# Designing a minibinder for a Leptospira chemotaxis protein

The target is a chemotaxis signal transduction protein from Leptospira. Its binding site consists mostly of strands, with a helical segment and loops alongside, and mixes hydrophobic side chains with polar and charged ones.

Target sequence: MDQEKYALSLAERTKAEAENEIGDLEQFLTFTIDKEYFGLPLLHVHEILKPVMITRIPNVEEYILGVINLRGEIIPIVDLKKRFHQIDSEIFPISRIIVIMLNEKRCGILVDEVKQVVKIQKAMISSTVDDLSLNYSKMVESVSRFEGNLILNLDFSQIVEFISVNK

Starting binder, 70 residues: SLYARAEEYEKYMDSDDARLFRIFFRLFLDQREAAGLPGDDPESPDAQEFFAKAMAELSKETREKPARSQ

Modelled complex:
């Protein structure tokens, strides 16, 4: 049983190495929320901030923490832990705000810890998310495997569209 | 300080290179904090290594432009 899992993992690595020679890599910034690994295409990451004071705003969904002023631009901040698990976030010393840019709009995402940038072959990125819990299915666009870890790749177009509607 | 040194390097980068540099700089700072490394000294061996590697990687991607920031 353990030998069969090892053999499957080895086969997956061998396929990834062959496809990597074709040069079809995508870079992801990885981070954690509640010990689960998430990814964002590095292309969409504008910057990474230590937590600053978040100004609350009325009449928004519970997972919208508020806004920050980033060099004169007002940036809405999303609490993904509240979105996924309906649990109020705690801000830790290692917590970060990941500022993303999508369609010339920026928003920030509060995360528990930012990890590293990884390069993943596009062939190893699965768009099938049917096995995920309902909490993730609307926010996750794909799943990747990296060094034996499952990485949930987020689709922030859903979040950005919602924030724009409250304008 | 590390931030002051980073700003000096950043002056010579275009906006996309500066974006990538700031991301990797944040990751570097977070790794130092997790390791319990003291201080804000840009002359420390790990800081010197970070800046050298960052400039080498960014220069490879922007080799078409004259290199003024070293």
């Amino acid at each position: 049983m353990d030998q069969e899992k090892y053999a499957l993992s080895l086969a997956e690595r061998t396929k990834a190495e062959a496809e990597n020679e074709i040069g079809d890599l995508e870079q992801f910034l990885t981070f954690t929320i509640d010990k689960e690994y998430f990814g964002l295409p590095l292309l969409h990451v504008h910057e990474i901030l230590k937590p600053v004071m978040i100004t609350r705003i009325p009449n928004v969904e519970e997972y919208i923490l508020g806004v920050i002023n980033l060099r004169g631009e007002i940036i809405p901040i999303v609490d993904l832990k509240k979105r996924f698990h309906q649990i109020d976030s705690e801000i830790f010393p290692i917590s970060r705000i990941i500022v993303i840019m999508l369609n010339e709009k920026r928003c920030g995402i509060l995360v528990d810890e930012v990890k590293q940038v990884v390069k993943i072959q596009k062939a190893m990125i699965s768009s099938t998310v049917d096995d995920l819990s309902l909490n993730y299915s609307k926010m996750v666009e794909s799943v990747s495997r990296f060094e034996g870890n499952l990485i949930l790749n987020l689709d922030f177009s859903q979040i950005v569209e919602f924030i724009s509607v409250n304008k | 300080s590390l931030y002051a040194r980073a700003e000096e390097y950043e002056k010579y980068m275009d906006s996309d290179d500066a974006r990538l540099f700031r991301i990797f700089f944040r990751l570097f700072l977070d790794q130092r904090e997790a390791a319990g490394l003291p201080g804000d000294d840009p002359e420390s061996p790990d800081a010197q290594e970070f800046f050298a590697k960052a400039m080498a990687e960014l220069s490879k991607e922007t080799r078409e432009k004259p290199a003024r920031s070293q």

All structures here are computed, so every effect on binding is a prediction rather than a measurement.

The binder initially meets the target through helix 2. Each mutant edits the running best, and its edits carry forward only if it takes that design's place.

## The main contact helix

Problem: What happens on changing binder glutamate 33 to tyrosine?

Solution: The modelled interface deteriorates. Glu33, on helix 2, forms a salt bridge with target Arg96, which neutral tyrosine cannot replace. Losing the charge is a plausible cause, although the mutant has no reliable pose to inspect.

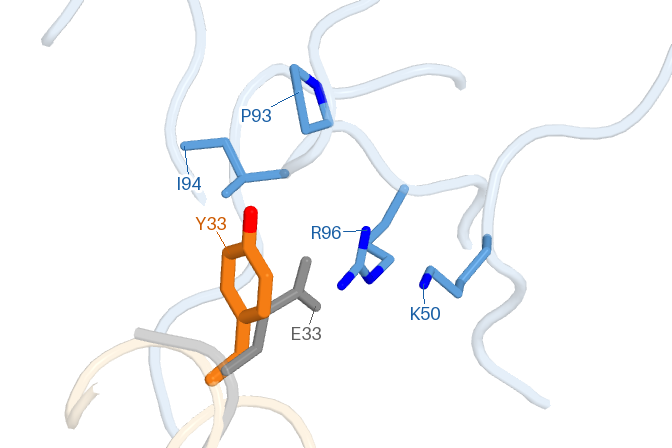
Glutamate 33 to tyrosine, overlaid on the earlier pose near target Lys50 and Arg96, with the old side chain gray, the new orange and target residues blue. Only one of the repeated predictions is pictured each time, with dashes for its possible hydrogen bonds; a bond that most other predictions lack is treated as absent in the text.

Problem: How does the binder fare with arginine 19 to tryptophan and leucine 20 to valine?

Solution: The pair is expected to hurt. Arg19 hydrogen-bonds to the backbone of target Leu42 and Val45 and rests against His46, while binder Leu20 touches target Leu42. Tryptophan probably cannot reproduce those bonds, but the mutant's placement is uncertain and either edit could be responsible.

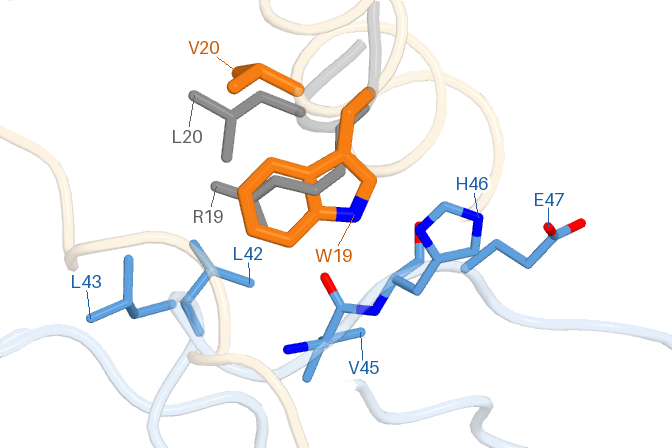
Arginine 19 to tryptophan and leucine 20 to valine, overlaid on the earlier pose near target Leu42, Val45 and His46.

Problem: What follows from changing leucine 27 to alanine, further along helix 2?

Solution: The modelled interface deteriorates. Leu27 lies against target Leu29 and Gln116, and alanine's methyl group is probably too short to fill that space. No dependable pose emerges to confirm this.

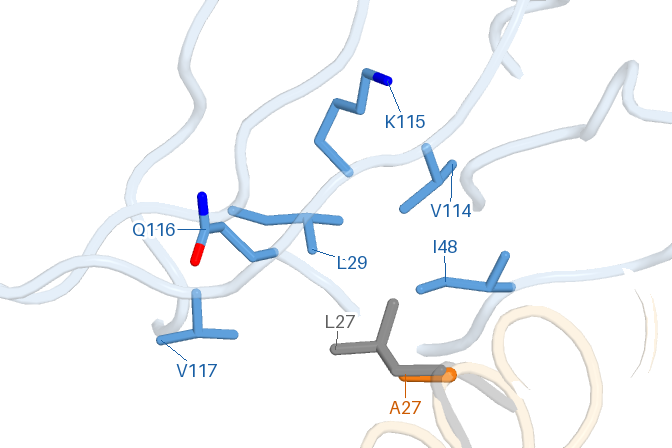
Leucine 27 to alanine, overlaid on the earlier pose near target Leu29 and Gln116.

Problem: What about leucine 27 to tyrosine?

Solution: This edit is also expected to hurt, so the starting design remains the running best. The mutant cannot be placed with confidence. A rigid ring with a polar tip may fit poorly where leucine meets target Leu29 and Gln116.

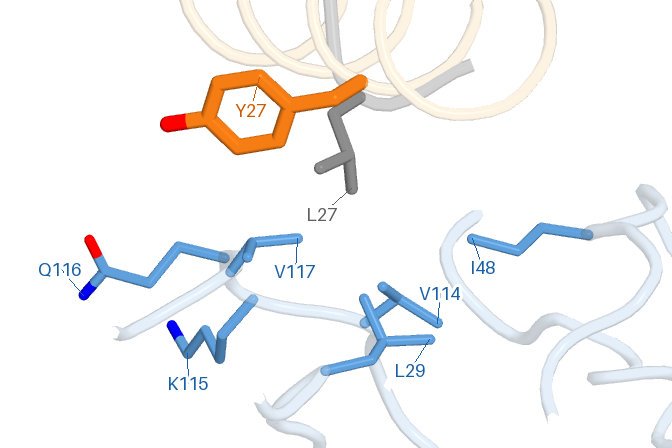
Leucine 27 to tyrosine, overlaid on the earlier pose near target Leu29, Ile48 and Gln116.

Problem: What is the effect of leucine 20 to lysine?

Solution: The modelled interface improves, and this mutant becomes the running best. Both side chains touch target Leu42, though the binder shifts. Lysine may supply that contact with its hydrocarbon stem while its charge faces water, but the contacts alone do not explain the gain.

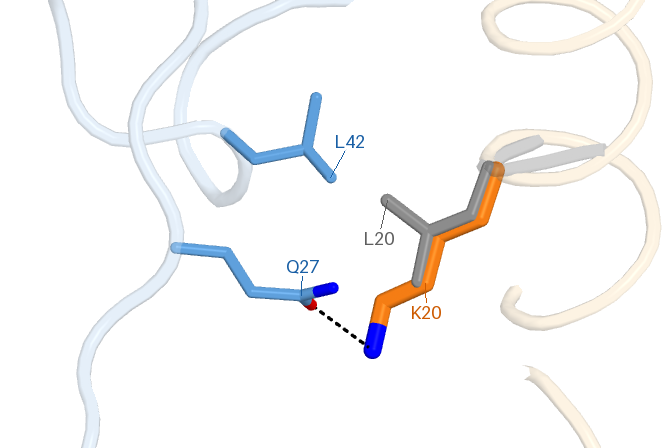
Leucine 20 to lysine near target Gln27 and Leu42, with the old binder overlaid on the new pose.

Problem: How does arginine 26 to phenylalanine affect the interface?

Solution: It is expected to help, and Phe26 carries forward. Arg26 touches target Ile48 but holds its positive charge near the target's Lys50 and Arg96. Phenylalanine nestles against all three and Leu49, probably replacing repulsion with nonpolar contact. As the pose adjusts, binder Leu27 also reaches target Ile48.

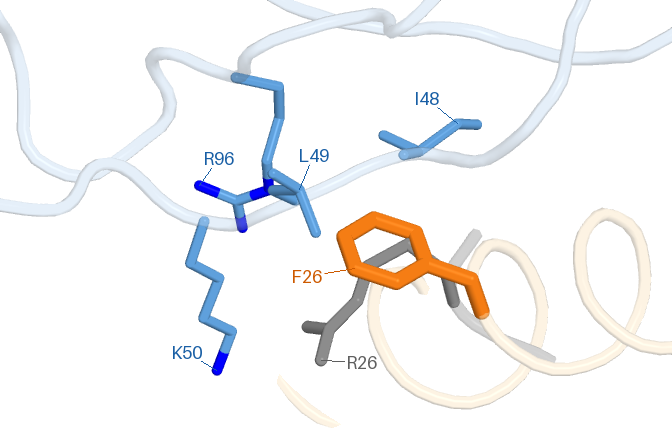
Arginine 26 to phenylalanine beside target Ile48, Leu49, Lys50 and Arg96.

Problem: What comes of combining phenylalanine 26 to isoleucine with leucine 27 to methionine?

Solution: The modelled interface deteriorates sharply. In a shifted pose, Ile26 retains target Ile48 but loses Leu49, Lys50 and Arg96. Met27 keeps target Gln116 and trades Ile48 for Leu29, Val114 and Val117. Losing the ring's broad coverage may outweigh methionine's added reach, though the two effects cannot be separated.

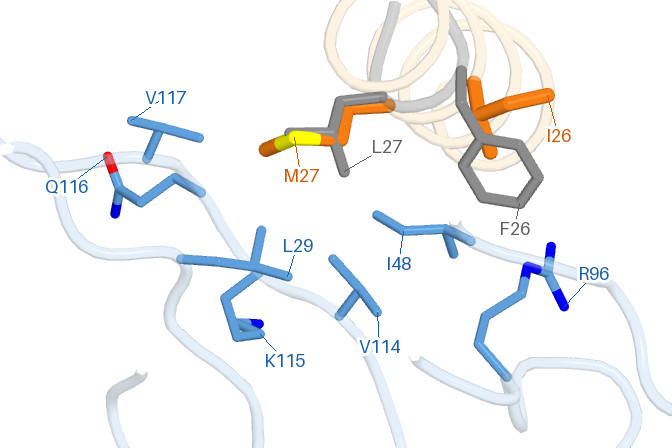
Phenylalanine 26 to isoleucine and leucine 27 to methionine near target Leu29, Ile48, Arg96 and Gln116.

## Helix 2 and the C-terminal helix

Problem: What happens with lysine 20 to arginine and glutamate 64 to leucine?

Solution: The modelled interface is essentially unchanged, and neither edit is kept. Despite some movement of the binder, Arg20 touches target Leu42 as lysine does. Binder position 64, on helix 4, makes no lasting target contact with either side chain.

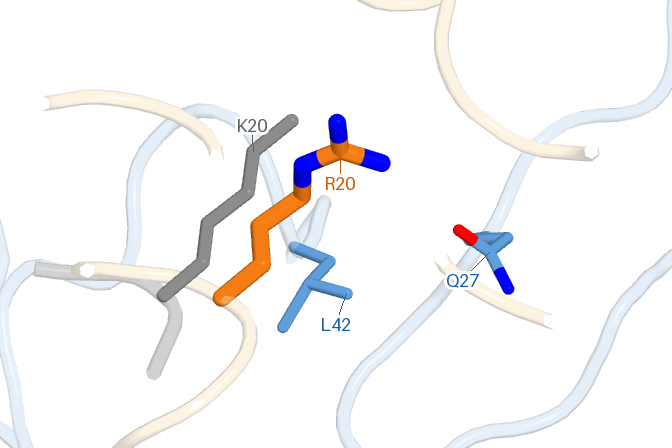
Lysine 20 to arginine beside target Gln27 and Leu42.

Problem: Suppose lysine 20 to arginine comes with glutamate 61 to glutamine and arginine 68 to methionine. What then?

Solution: Predicted binding stays about level, and the running best stands. The pose moves, but Arg20 again meets target Leu42. On helix 4, position 61 loses a glancing contact with target Gln27, and position 68 remains unengaged.

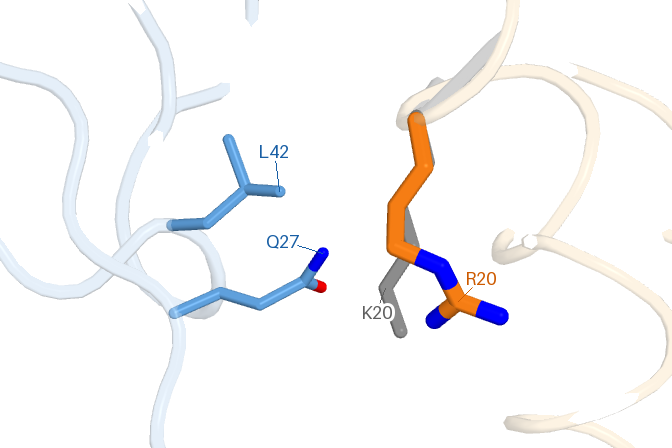
Lysine 20 to arginine, with target Gln27 and Leu42 nearby.

Problem: How does the binder respond to arginine 19 to proline and phenylalanine 24 to arginine?

Solution: These edits are expected to hurt badly, and no trustworthy pose results. Proline cannot make Arg19's hydrogen bonds to the target backbone and may distort helix 2. Arg24 puts a charge where phenylalanine covers the target's hydrophobic Leu42 and Val117. Either could account for the damage.

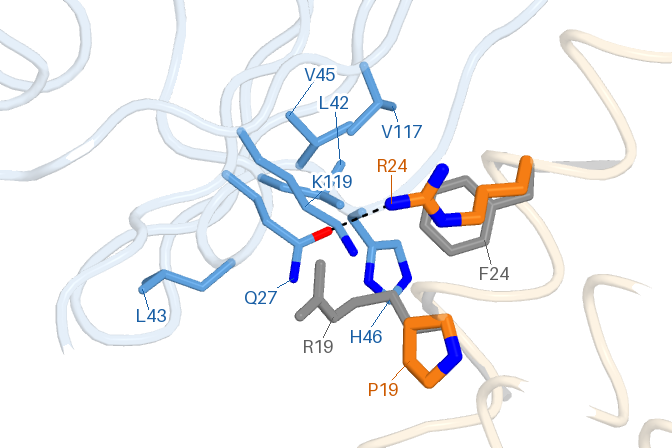
Arginine 19 to proline and phenylalanine 24 to arginine near target Leu42, Val45, His46 and Val117.

Problem: What do leucine 27 to isoleucine and glutamate 61 to asparagine do together?

Solution: The modelled interface improves, and both enter the running best. Ile27 keeps target Ile48 and Gln116 and adds Val114, while Asn61 grazes target Gln27 as glutamate does. The binder resettles, so that its Gln31 hydrogen-bonds to the backbone of target Lys115 and its Glu57 to target Gln27. These additions may explain the gain, but neither edit can take sole credit.

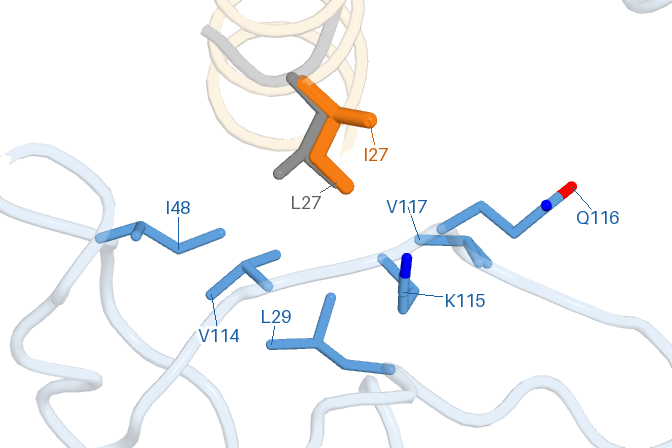
Leucine 27 to isoleucine near target Ile48, Val114 and Gln116, with the old binder overlaid on the new pose.

Problem: What results from phenylalanine 24 to tyrosine with asparagine 61 to glutamate?

Solution: The modelled interface holds steady, and the pair is set aside. Tyr24 preserves the ring's contacts with target Leu42 and Val117 and adds a hydrogen bond to target Gln27. The pose shifts, and binder position 61 loses its faint touch on that glutamine.

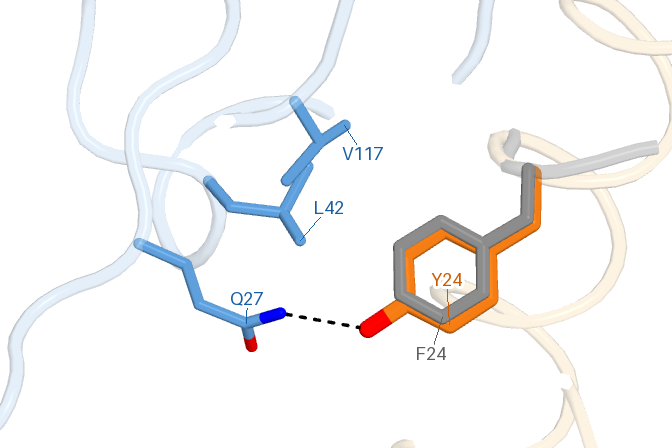
Phenylalanine 24 to tyrosine beside target Gln27, Leu42 and Val117.

Problem: What does phenylalanine 24 to tyrosine do alone?

Solution: It is expected to make little difference, so Phe24 stays. Tyrosine again keeps the ring's packing and bonds to target Gln27. The new bond may only repay the cost of taking the hydroxyl out of water.

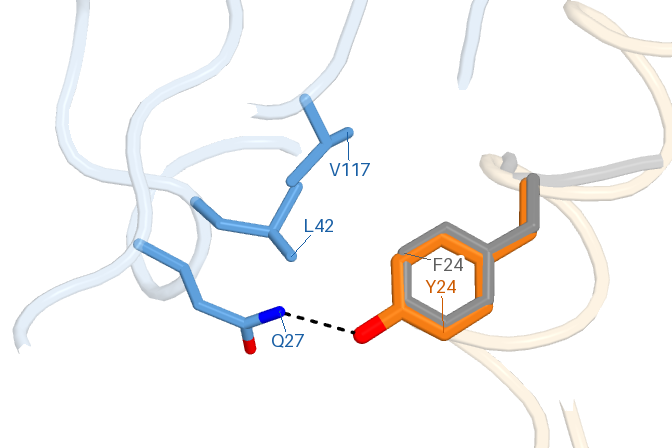
Phenylalanine 24 to tyrosine, with target Gln27, Leu42 and Val117 nearby.

Problem: How about phenylalanine 28 to arginine, also on helix 2?

Solution: The modelled interface deteriorates. Phe28 only brushes target Tyr6, and Arg28 finds no consistent partner on the target as the pose changes. So faint a contact explains little; perhaps the ring supports the binder's own fold.

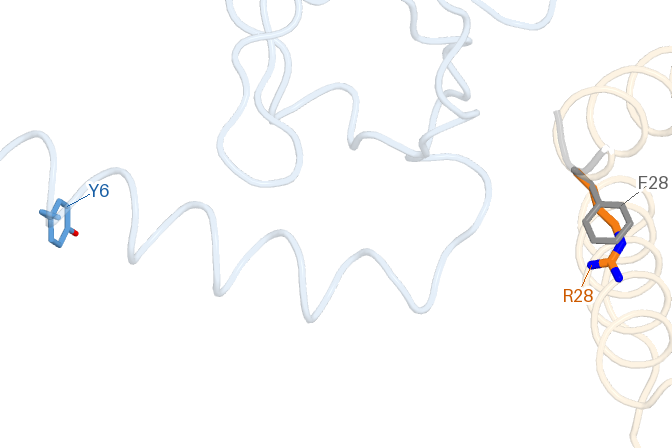
Phenylalanine 28 to arginine near target Tyr6.

Problem: What follows from isoleucine 27 to leucine, asparagine 61 to glutamate and proline 66 to phenylalanine?

Solution: Together they are expected to help, and all three carry forward. The contacts give no clear reason. Leu27 keeps target Ile48 and Gln116 but loses Val114, and neither Glu61 nor Phe66 on helix 4 steadily touches the target. The shifted pose separates binder Lys60 from the like-charged target Lys119, but costs binder Gln31 its hydrogen bond.

Two edits are reversions, so only Phe66 distinguishes this mutant from the earlier running best that first carries Phe26. That points to an indirect benefit from position 66, perhaps because removing proline steadies helix 4.

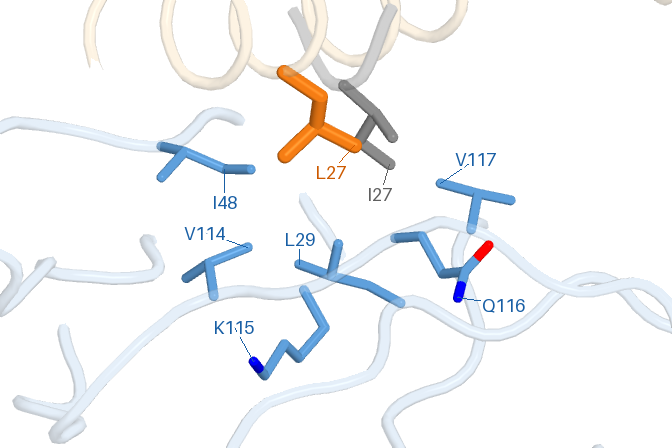
Isoleucine 27 to leucine beside target Ile48, Val114 and Gln116.

## The loop and the polar contacts

Problem: What is the effect of leucine 58 to glutamate, in the loop after helix 3?

Solution: The edit is expected to hurt. Neither side chain has a persistent target contact, so the interface offers no explanation. Leucine may help hold the binder's helices together in a way that charged glutamate cannot.

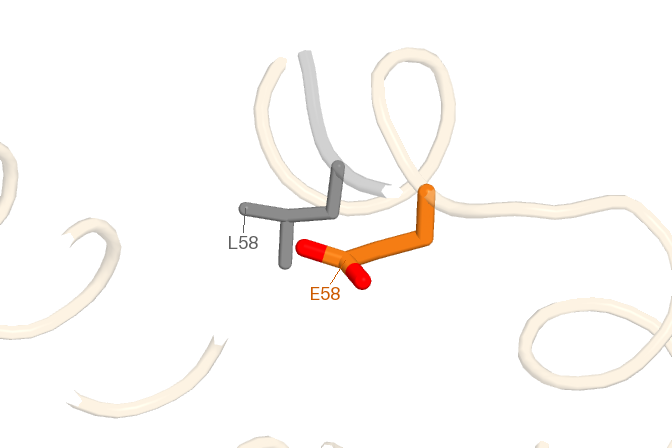
Leucine 58 to glutamate, with no target residue close enough to draw.

Problem: How does a mutant with lysine 20 to arginine, aspartate 30 to tyrosine and glutamate 57 to arginine fare?

Solution: The modelled interface deteriorates greatly. Asp30 on helix 2 gives up its salt bridge to target Arg96, and Glu57 on helix 3 its bridge to target Lys119. Tyr30 instead lies against target Ile94, Arg96 and Val114, bonding to the backbone of Ile94 and Val114. Arg57 pairs with target Glu17 but approaches the positive Arg13, while binder position 20 stays marginal.

In the altered pose, binder Phe26 loses target Leu49, although other contacts form, including a bridge from binder Glu33 to target Arg96. The original charge pairs may be worth more than these replacements, but no single edit can be blamed.

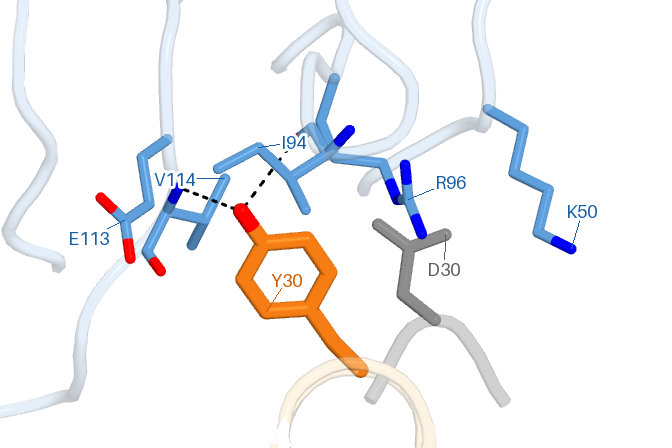
Aspartate 30 to tyrosine near target Ile94, Arg96 and Val114.

Problem: What happens on changing arginine 19 to lysine?

Solution: This is expected to hurt. Arg19 bonds to the backbone of target Leu42 and Val45 and leans on Leu43 and His46, whereas lysine merely skims Val45 and His46. The binder moves, and its Lys20 gains a hydrogen bond to target Gln27. Since the charge is preserved, arginine's reach and forked set of hydrogen-bond donors are probably what matter.

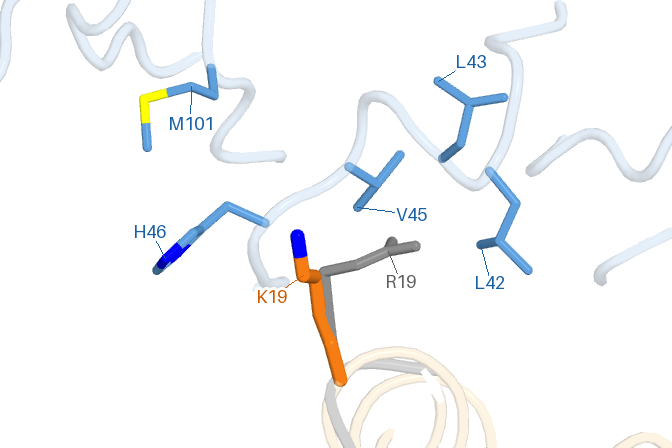
Arginine 19 to lysine beside target Leu42, Leu43, Val45 and His46.

## The whole interface

The best design overall differs from the start by leucine 20 to lysine, arginine 26 to phenylalanine and proline 66 to phenylalanine. Its modelled interface is greatly improved and is predicted with confidence.

Final sequence: SLYARAEEYEKYMDSDDARKFRIFFFLFLDQREAAGLPGDDPESPDAQEFFAKAMAELSKETREKFARSQ

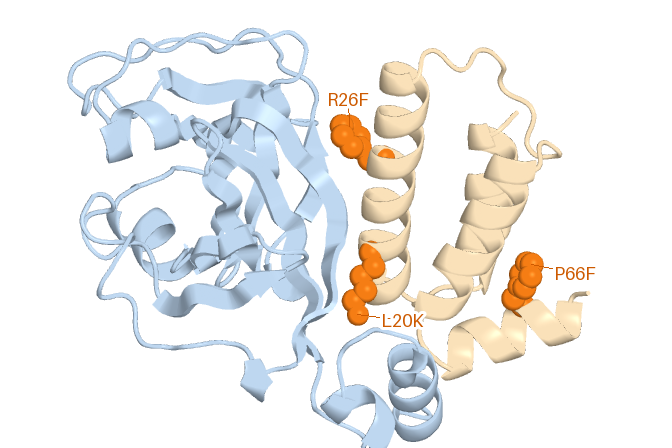
The final complex, with the target pale blue, the binder pale orange and side chains that differ from the start as orange spheres.

The predictions favor an interface carried by helix 2. At one end, binder Arg19 bonds to the backbone of target Leu42 and Val45. A hydrophobic face follows, with Ile23 against target Leu42 and Val45, and phenylalanine or tyrosine at 24 against target Leu42 and Val117. Binder Phe26 covers target Ile48 through Lys50 and Arg96, while leucine or isoleucine at 27 meets target Ile48 and Gln116.

Around this face, the favored design answers positive charges with acids: binder Asp30, Glu33 and Glu57 pair with target Arg96, Lys50 and Lys119, respectively. Lysine or arginine suits binder position 20. Phe28, Leu58 and Phe66 are also favored in the binder, despite little or no target contact.

The predictions argue against replacing Arg19, even with lysine, placing arginine at 26 beside the target's positive residues, using alanine or tyrosine at 27, or giving up the salt-bridging acids.